The target is a bacteriocin immunity protein from Aeromonas.

Target sequence: MDKNKLRGDAKRLIENHLLGIDPDAESFIDILSDDQRSIPIRAIFKHIDTFSKKPFSSDERALVDELMYLYG

Starting nanobody, numbered sequentially along the chain: QVQLQESGGGLVQAGGSLRLSCAASGNTSSIGDMGWYRQAPGKEREFVASIIGEEYTDYADSVKGRFTISRDNAKNTVYLQMNSLKPEDTAVYYCAVKLRRVSRSQPPQQYWGQGTQVTVSS

Here is the predicted structure of the unmutated complex.
């Protein structure tokens, strides 16, 4: 499992669902760019649930399930 | 501008406990991420723990199960409860605060305390 790939995938979720909407979106991107930090997936999904109104695509759903299994 | 004041460091025997505190003052309305880093002599500064809001905590593997981070949002104060201390935990512990930013065109703003020494004797 490539942690850098998963960090990039999580950044894309933030970019697709939170940028311009959630004032914490950039803070999550900064955390994901620090390889000493874990992936804050529960916090990210709580914010997506709070702020985003659009559904996950099928590719995003698979990623969401994987991230929740590994880091949830 | 944010000012950070750490306290709670000191000398403790292995197996003991300490509680560090870091109070933030100044322009604190934009604080997002509060945490702790440490630096032992001859080593790079390393991440210890952080907390965002009330819910997300993150720990370095070396401290999981022994250290607990918490935050008093009303006082903009972060705490690090350190239990089961080991000689390898000896370091200067630095409080760190990252400001929330709403645009990538803003440079990231991070502030550091002056550090508090923790020494764990065998």
């Amino acid at each position: 499992m490539d942690k850098n790939k998963l960090r990039g995938d999580a950044k894309r979720l933030i970019e697709n669902h939170l940028l311009g909407i959630d004032p914490d979106a950039e803070s999550f991107i900064d955390i994901l760019s620090d390889d000493q930090r874990s992936i804050p997936i529960r916090a990210i999904f709580k914010h997506i649930d709070t702020f985003s109104k659009k559904p996950f695509s099928s590719d995003e759903r698979a990623l969401v399930d994987e991230l929740m299994y590994l880091y949830g | 501008q944010v000012q950070l004041q750490e306290s709670g460091g000191g000398l403790v025997q292995a197996g003991g406990s300490l509680r560090l505190s870091c109070a933030a003052s100044g322009n604190t309305s934009s604080i997002g991420d509060m945490g702790w880093y440490r630096q032992a002599p001859g080593k790079e500064r390393e991440f210890v723990a952080s907390i965002i809001g009330e819910e997300y905590t993150d720990y370095a593997d070396s401290v999981k199960g022994r250290f607990t981070i918490s935050r008093d949002n009303a006082k903009n104060t972060v705490y690090l409860q350190m239990n089961s201390l080991k000689p390898e935990d000896t370091a200067v512990y630095y409080c760190a605060v990252k400001l929330r930013r709403v645009s990538r065109s803003q440079p990231p703003q991070q502030y550091w305390g002056q550090g508090t020494q923790v020494t764990v004797s065998s």

Every structure and effect on binding described here is a computed prediction, not a measurement.

Does S50F+Y56H, in the binder's CDR2, bring stronger predicted binding than the starting design has? No, predicted binding weakens. One replacement adds an aromatic ring and the other shrinks one, but neither design docks convincingly, so contacts cannot explain the loss.

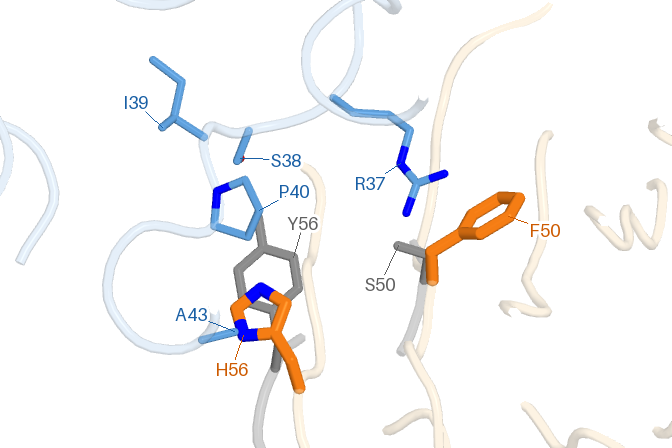
S50F+Y56H near target Arg37, Pro40 and Ala43, with old side chains gray, new ones orange and target residues blue. In every panel, a dashed line is a polar contact in that particular model; only those that persist from model to model count as bonds in the text.

Could K98R, in CDR3, cost the binder some of its modelled grip? No, the modelled grip tightens, and K98R is carried forward. The binder now adopts a definite pose, with Arg98 lying against target Asp30 and forming a salt bridge to target Asp34. Arginine's broad guanidinium group may suit this acidic patch better than lysine's amine, despite the positive target Arg37 nearby.

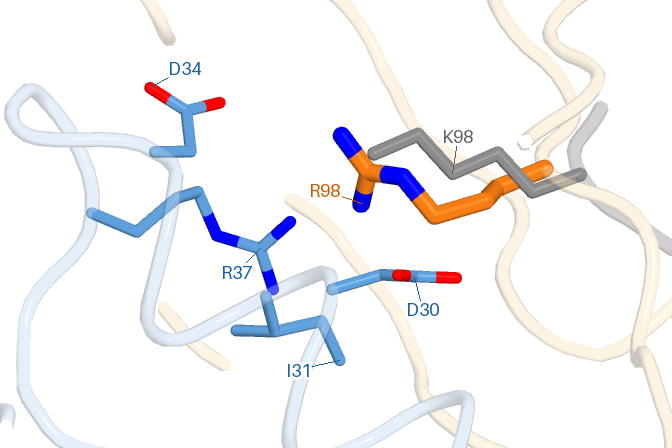
K98R beside target Asp30, Asp34 and Arg37.

Where does the I52N variant stand relative to the best design so far? Behind it in predicted binding. Ile52 in CDR2 rests on target Phe28, Ile31 and Pro40, whereas the asparagine variant cannot be placed reliably. A polar amide is probably a poor partner for this hydrophobic patch.

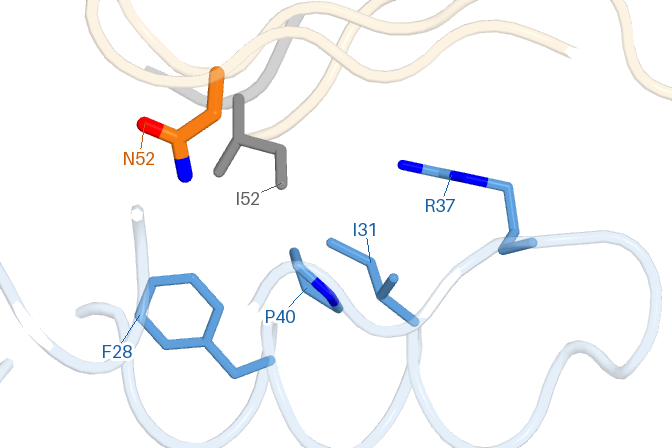
I52N laid onto the earlier pose, near target Phe28, Ile31 and Pro40.

Does I52W strengthen computed binding? No, it comes out about the same, and Ile52 stays. Tryptophan keeps target Phe28 and Ile31, gives up Pro40 and reaches Asp24, Ala43 and His47. Covering the hydrophobic patch seems to matter more than extending beyond it.

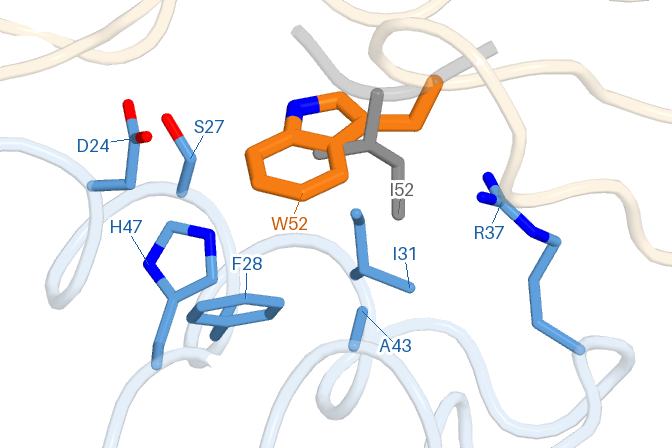
I52W among target Asp24, Phe28, Ile31, Ala43 and His47.

Could Y56T loosen the predicted grip? No, it tightens greatly, and Y56T joins K98R. In CDR2, Tyr56 lies against target Pro40 and Ala43; threonine keeps the Ala43 contact and hydrogen-bonds to target His47. Framework Tyr37 also meets target Gln36, although backbone hydrogen bonds to Gln36 and the salt bridge from binder Glu55 to target Lys46 disappear. A short side chain with a well-placed hydroxyl may let the loop sit better.

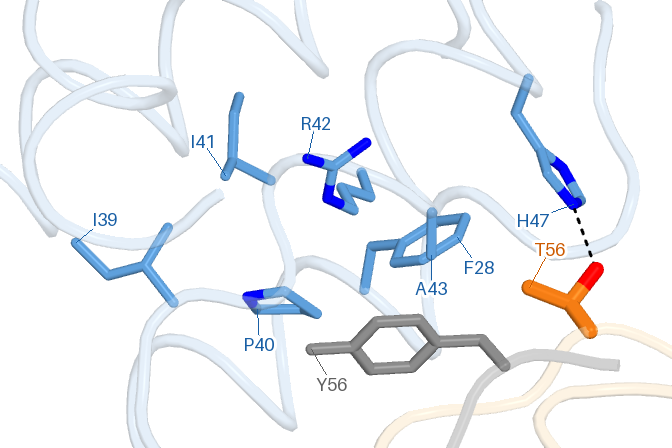
Y56T beside target Pro40, Ala43 and His47.

Where does T57M, next along CDR2, leave the binder? Far behind the best design so far in modelled binding. Thr57 only grazes target Ala43, and methionine finds no lasting partner. Binder Ile52 trades target Ile31 for Asp24, so the harm may be indirect, though the contacts hardly explain its size.

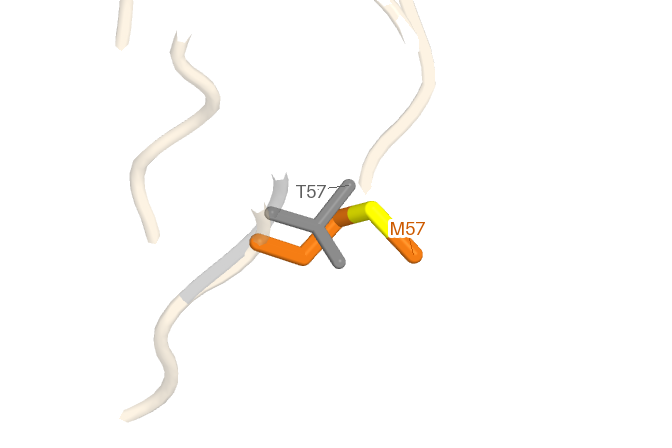
T57M, with no target residue close enough to be drawn.

Does I52L+Q110E bring stronger predicted binding? No, it weakens sharply. Leu52 keeps target Phe28 but leaves Ile31 for the polar Asp24 and Ser27, and binder Asp58 loses its salt bridge to target Arg37. Position 110 in CDR3 makes no stable contact in either form, but this pair alone cannot assign the blame.

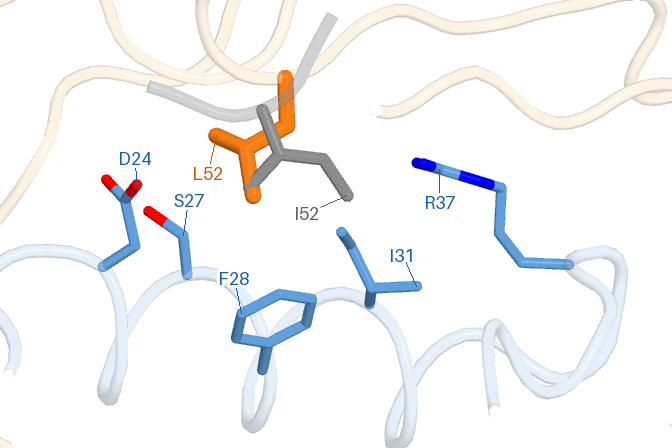
I52L near target Asp24, Ser27, Phe28 and Ile31.

Could I52L by itself cost some modelled grip? Yes, a great deal. Leucine still touches target Phe28 and Ile31, but binder Thr56 loses its hydrogen bond to target His47. Hydrophobicity alone is evidently insufficient. Since the larger tryptophan is tolerated, albeit before Y56T, the trouble may be how leucine's particular shape seats the loop.

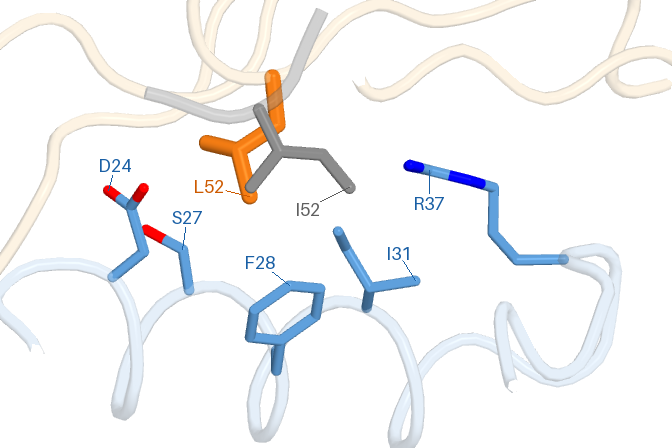
I52L beside target Ser27, Phe28 and Ile31.

How does D33E+I52L compare with the best design so far? It falls behind in computed binding. In CDR1, Glu33 preserves the aspartate's contact with target Ile31 and salt bridge to target Arg37. Leu52, however, sits away from Ile31, and the bond from binder Thr56 to target His47 is again missing, which may account for the decline.

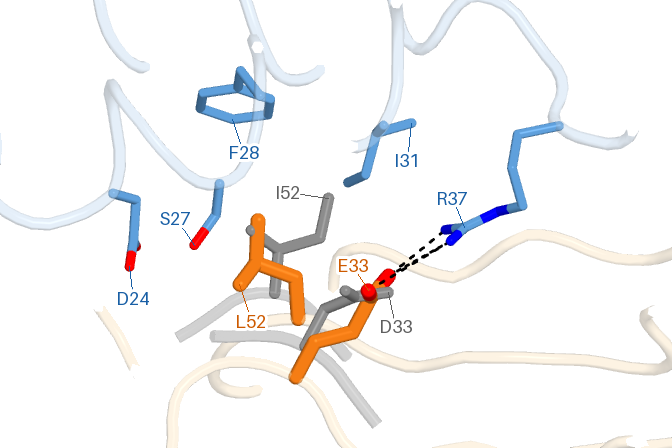
D33E+I52L near target Phe28, Ile31 and Arg37.

Does D33I+I52N improve predicted binding? No, it becomes much weaker. The pose shifts: Ile33 lies against target Glu26 and Ser27, without the former salt bridge to Arg37, while Asn52 hydrogen-bonds to target Asp24 and Ser27. New salt bridges from CDR3 apparently cannot repay the combined loss of that charge pair and the hydrophobic packing.

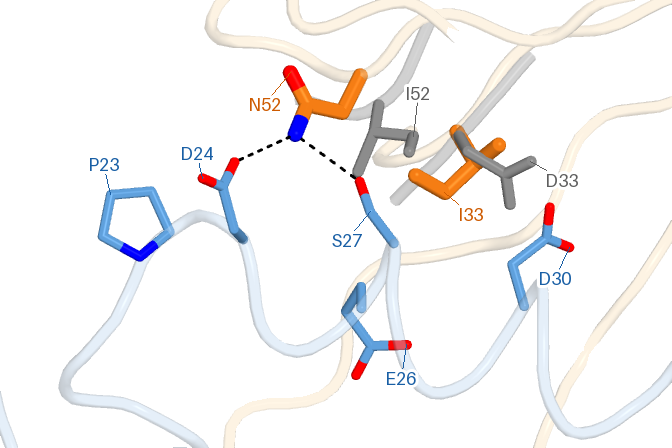
D33I+I52N, with the old binder laid onto the new pose, near target Asp24, Glu26 and Ser27.

Could D58W+R98Y weaken the computed grip? Yes, severely. Trp58 in CDR2 contacts target Ile31 and Pro40, and Tyr98 leans on target Arg37, but the old side chains' salt bridges to target Arg37 and Asp34 are gone. Aromatic bulk seems a poor exchange here, although neither replacement is tested alone.

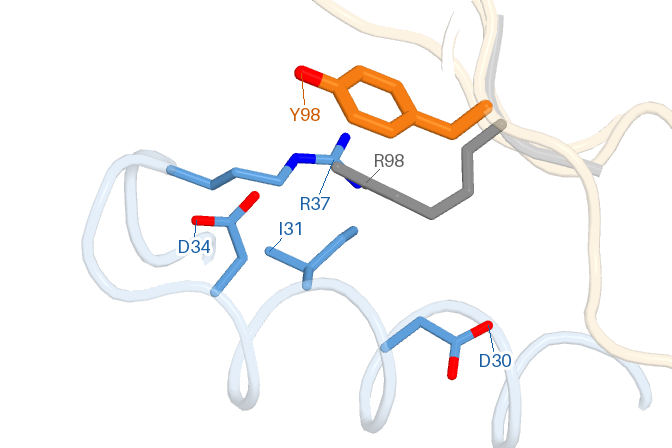
R98Y beside target Asp30, Asp34 and Arg37.

Where does D33E alone stand? About level with the best design so far in predicted binding, so it is not adopted here. The longer acid keeps the same contacts with target Ile31 and Arg37. Elsewhere, binder Ile52 slips off target Ile31 while binder Glu55 pairs with target Lys46, changes that may offset each other.

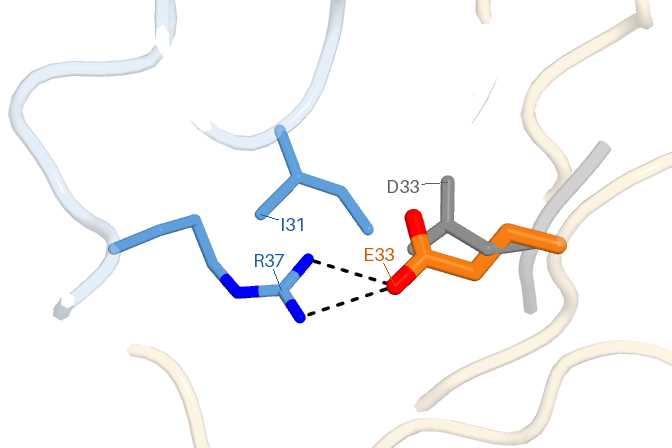
D33E beside target Ile31 and Arg37.

Does D58L bring stronger modelled binding? No, it weakens greatly. Leucine cannot form the salt bridge that Asp58 makes to target Arg37, and the variant has no dependable pose. With the rest of the binder unchanged, that charge pair appears to help hold it in place.

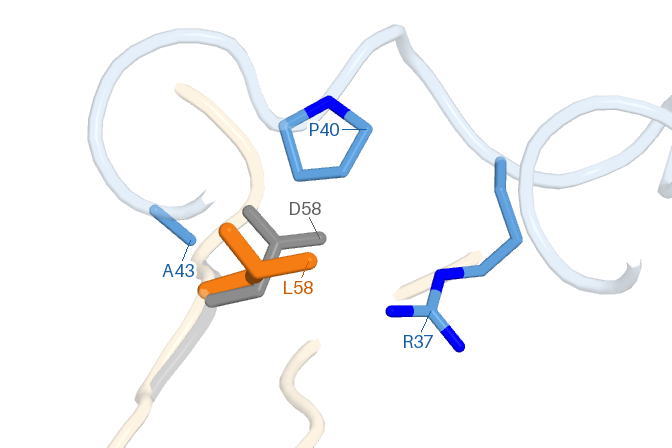
D58L laid onto the earlier pose, near target Arg37, Pro40 and Ala43.

Could D33E+D58L cost the binder predicted grip? No, the predicted grip tightens, and both replacements are carried forward. Leu58 now rests on target Pro40, Glu33 maintains the salt bridge to target Arg37, and framework Tyr37 switches its hydrogen bond from target Asp34 to Arg37. Neither replacement helps alone. Perhaps glutamate's longer reach satisfies the arginine well enough to free position 58 for hydrophobic packing.

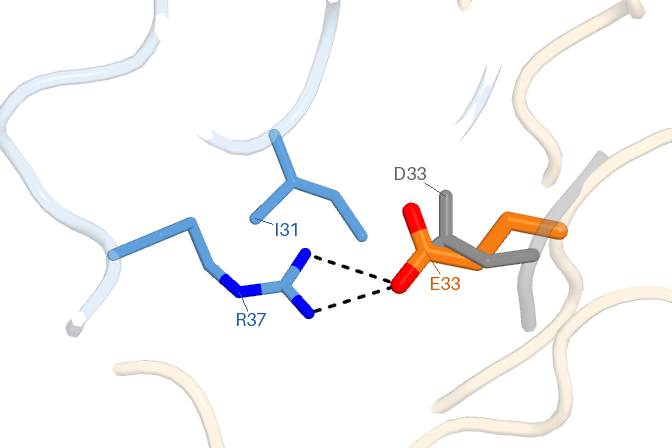
D33E with target Ile31 and Arg37.

Where does R104G, in CDR3, stand against the best design so far? Roughly level in computed binding, and Arg104 stays. Glycine gives up salt bridges to target Glu15 and Glu26 and contact with Ile29, while binder Arg101 moves against Glu26. Those bridges may contribute little, as is common for charge pairs exposed to water.

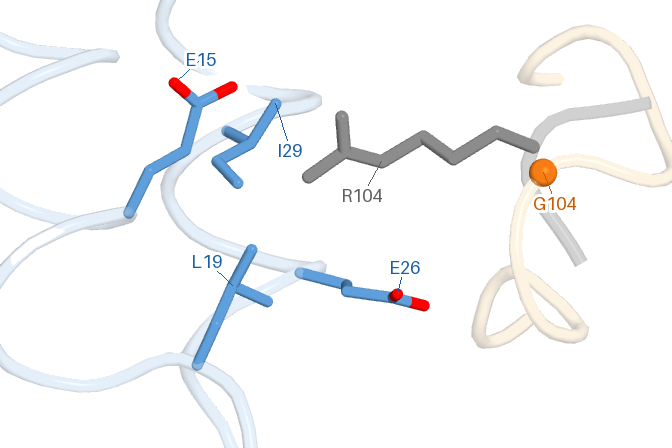
R104G near target Glu15, Glu26 and Ile29.

Does G53I strengthen predicted binding? No, it drops steeply. Gly53 in CDR2 just brushes target Asp24, and with isoleucine no clear pose emerges. There may be no room for a branched side chain, or the loop may need backbone angles that glycine adopts most easily.

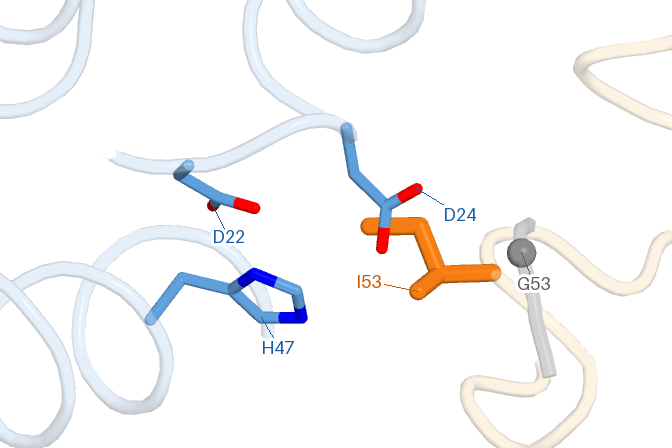
G53I laid onto the earlier pose, near target Asp22, Asp24 and His47.

Could G32S+T56L loosen the modelled grip? Yes, it loosens. Position 32 in CDR1 skims target Ser27 either way. Leu56 exchanges the hydrogen bond to target His47 for contact with Asp24 and Phe28, while binder Ile52 loses target Phe28 and Ile31. These changes suggest that Leu56 displaces its neighbour, but no variant isolates it.

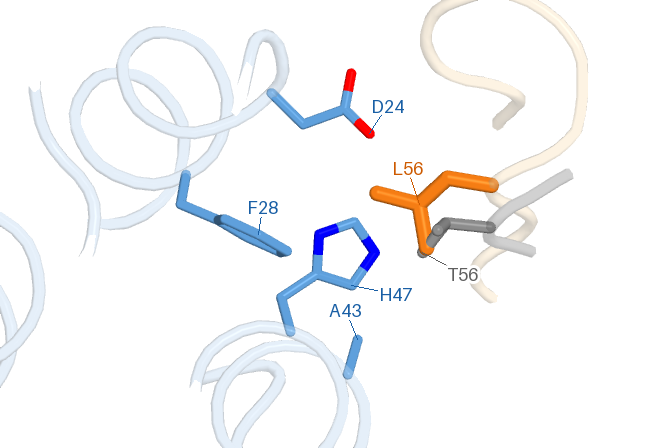
T56L among target Asp24, Phe28 and His47.

Where does P108I, in CDR3, leave predicted binding? About level with the best design so far, so proline stays. Both side chains lie against target Asp30, and isoleucine seems to add nothing to that contact.

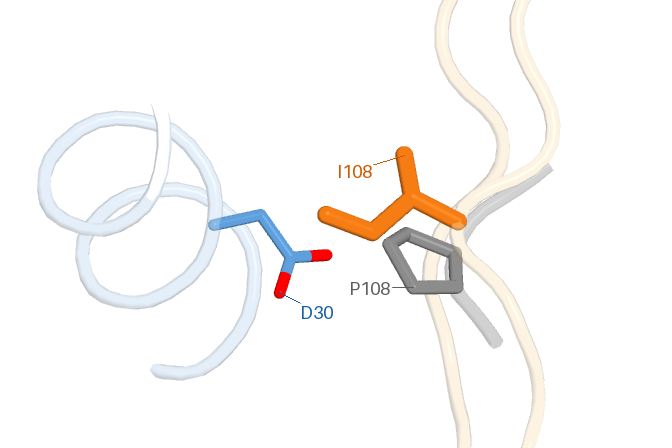
P108I beside target Asp30.

The best design overall carries D33E+Y56T+D58L+K98R. It has a confidently modelled interface and is predicted to bind far better than the starting nanobody.

Final sequence: QVQLQESGGGLVQAGGSLRLSCAASGNTSSIGEMGWYRQAPGKEREFVASIIGEETTLYADSVKGRFTISRDNAKNTVYLQMNSLKPEDTAVYYCAVRLRRVSRSQPPQQYWGQGTQVTVSS

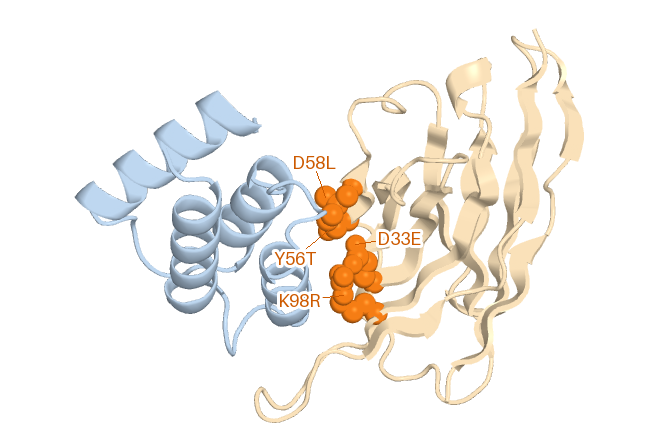
The final complex, with the target pale blue, the binder pale orange and the side chains that differ from the start as orange spheres.

What, then, does this target want from a binder? The predictions favor hydrophobic packing flanked by well-placed polar groups. That means isoleucine at binder position 52 over target Phe28 and Ile31, a small hydrogen-bonding threonine at 56 facing target His47, and arginine at 98 against target Asp30 and Asp34. They also favor surrounding target Arg37 with binder Glu33, Tyr37, Phe47 and Ser50. Leucine at 58, against target Pro40, helps only when paired with Glu33, while binder positions 104 and 108 appear more forgiving.

The predictions disfavor leucine or asparagine at binder position 52, bulk at Gly53, methionine at 57, and exchanging the charges at 58 and 98 together for aromatic rings.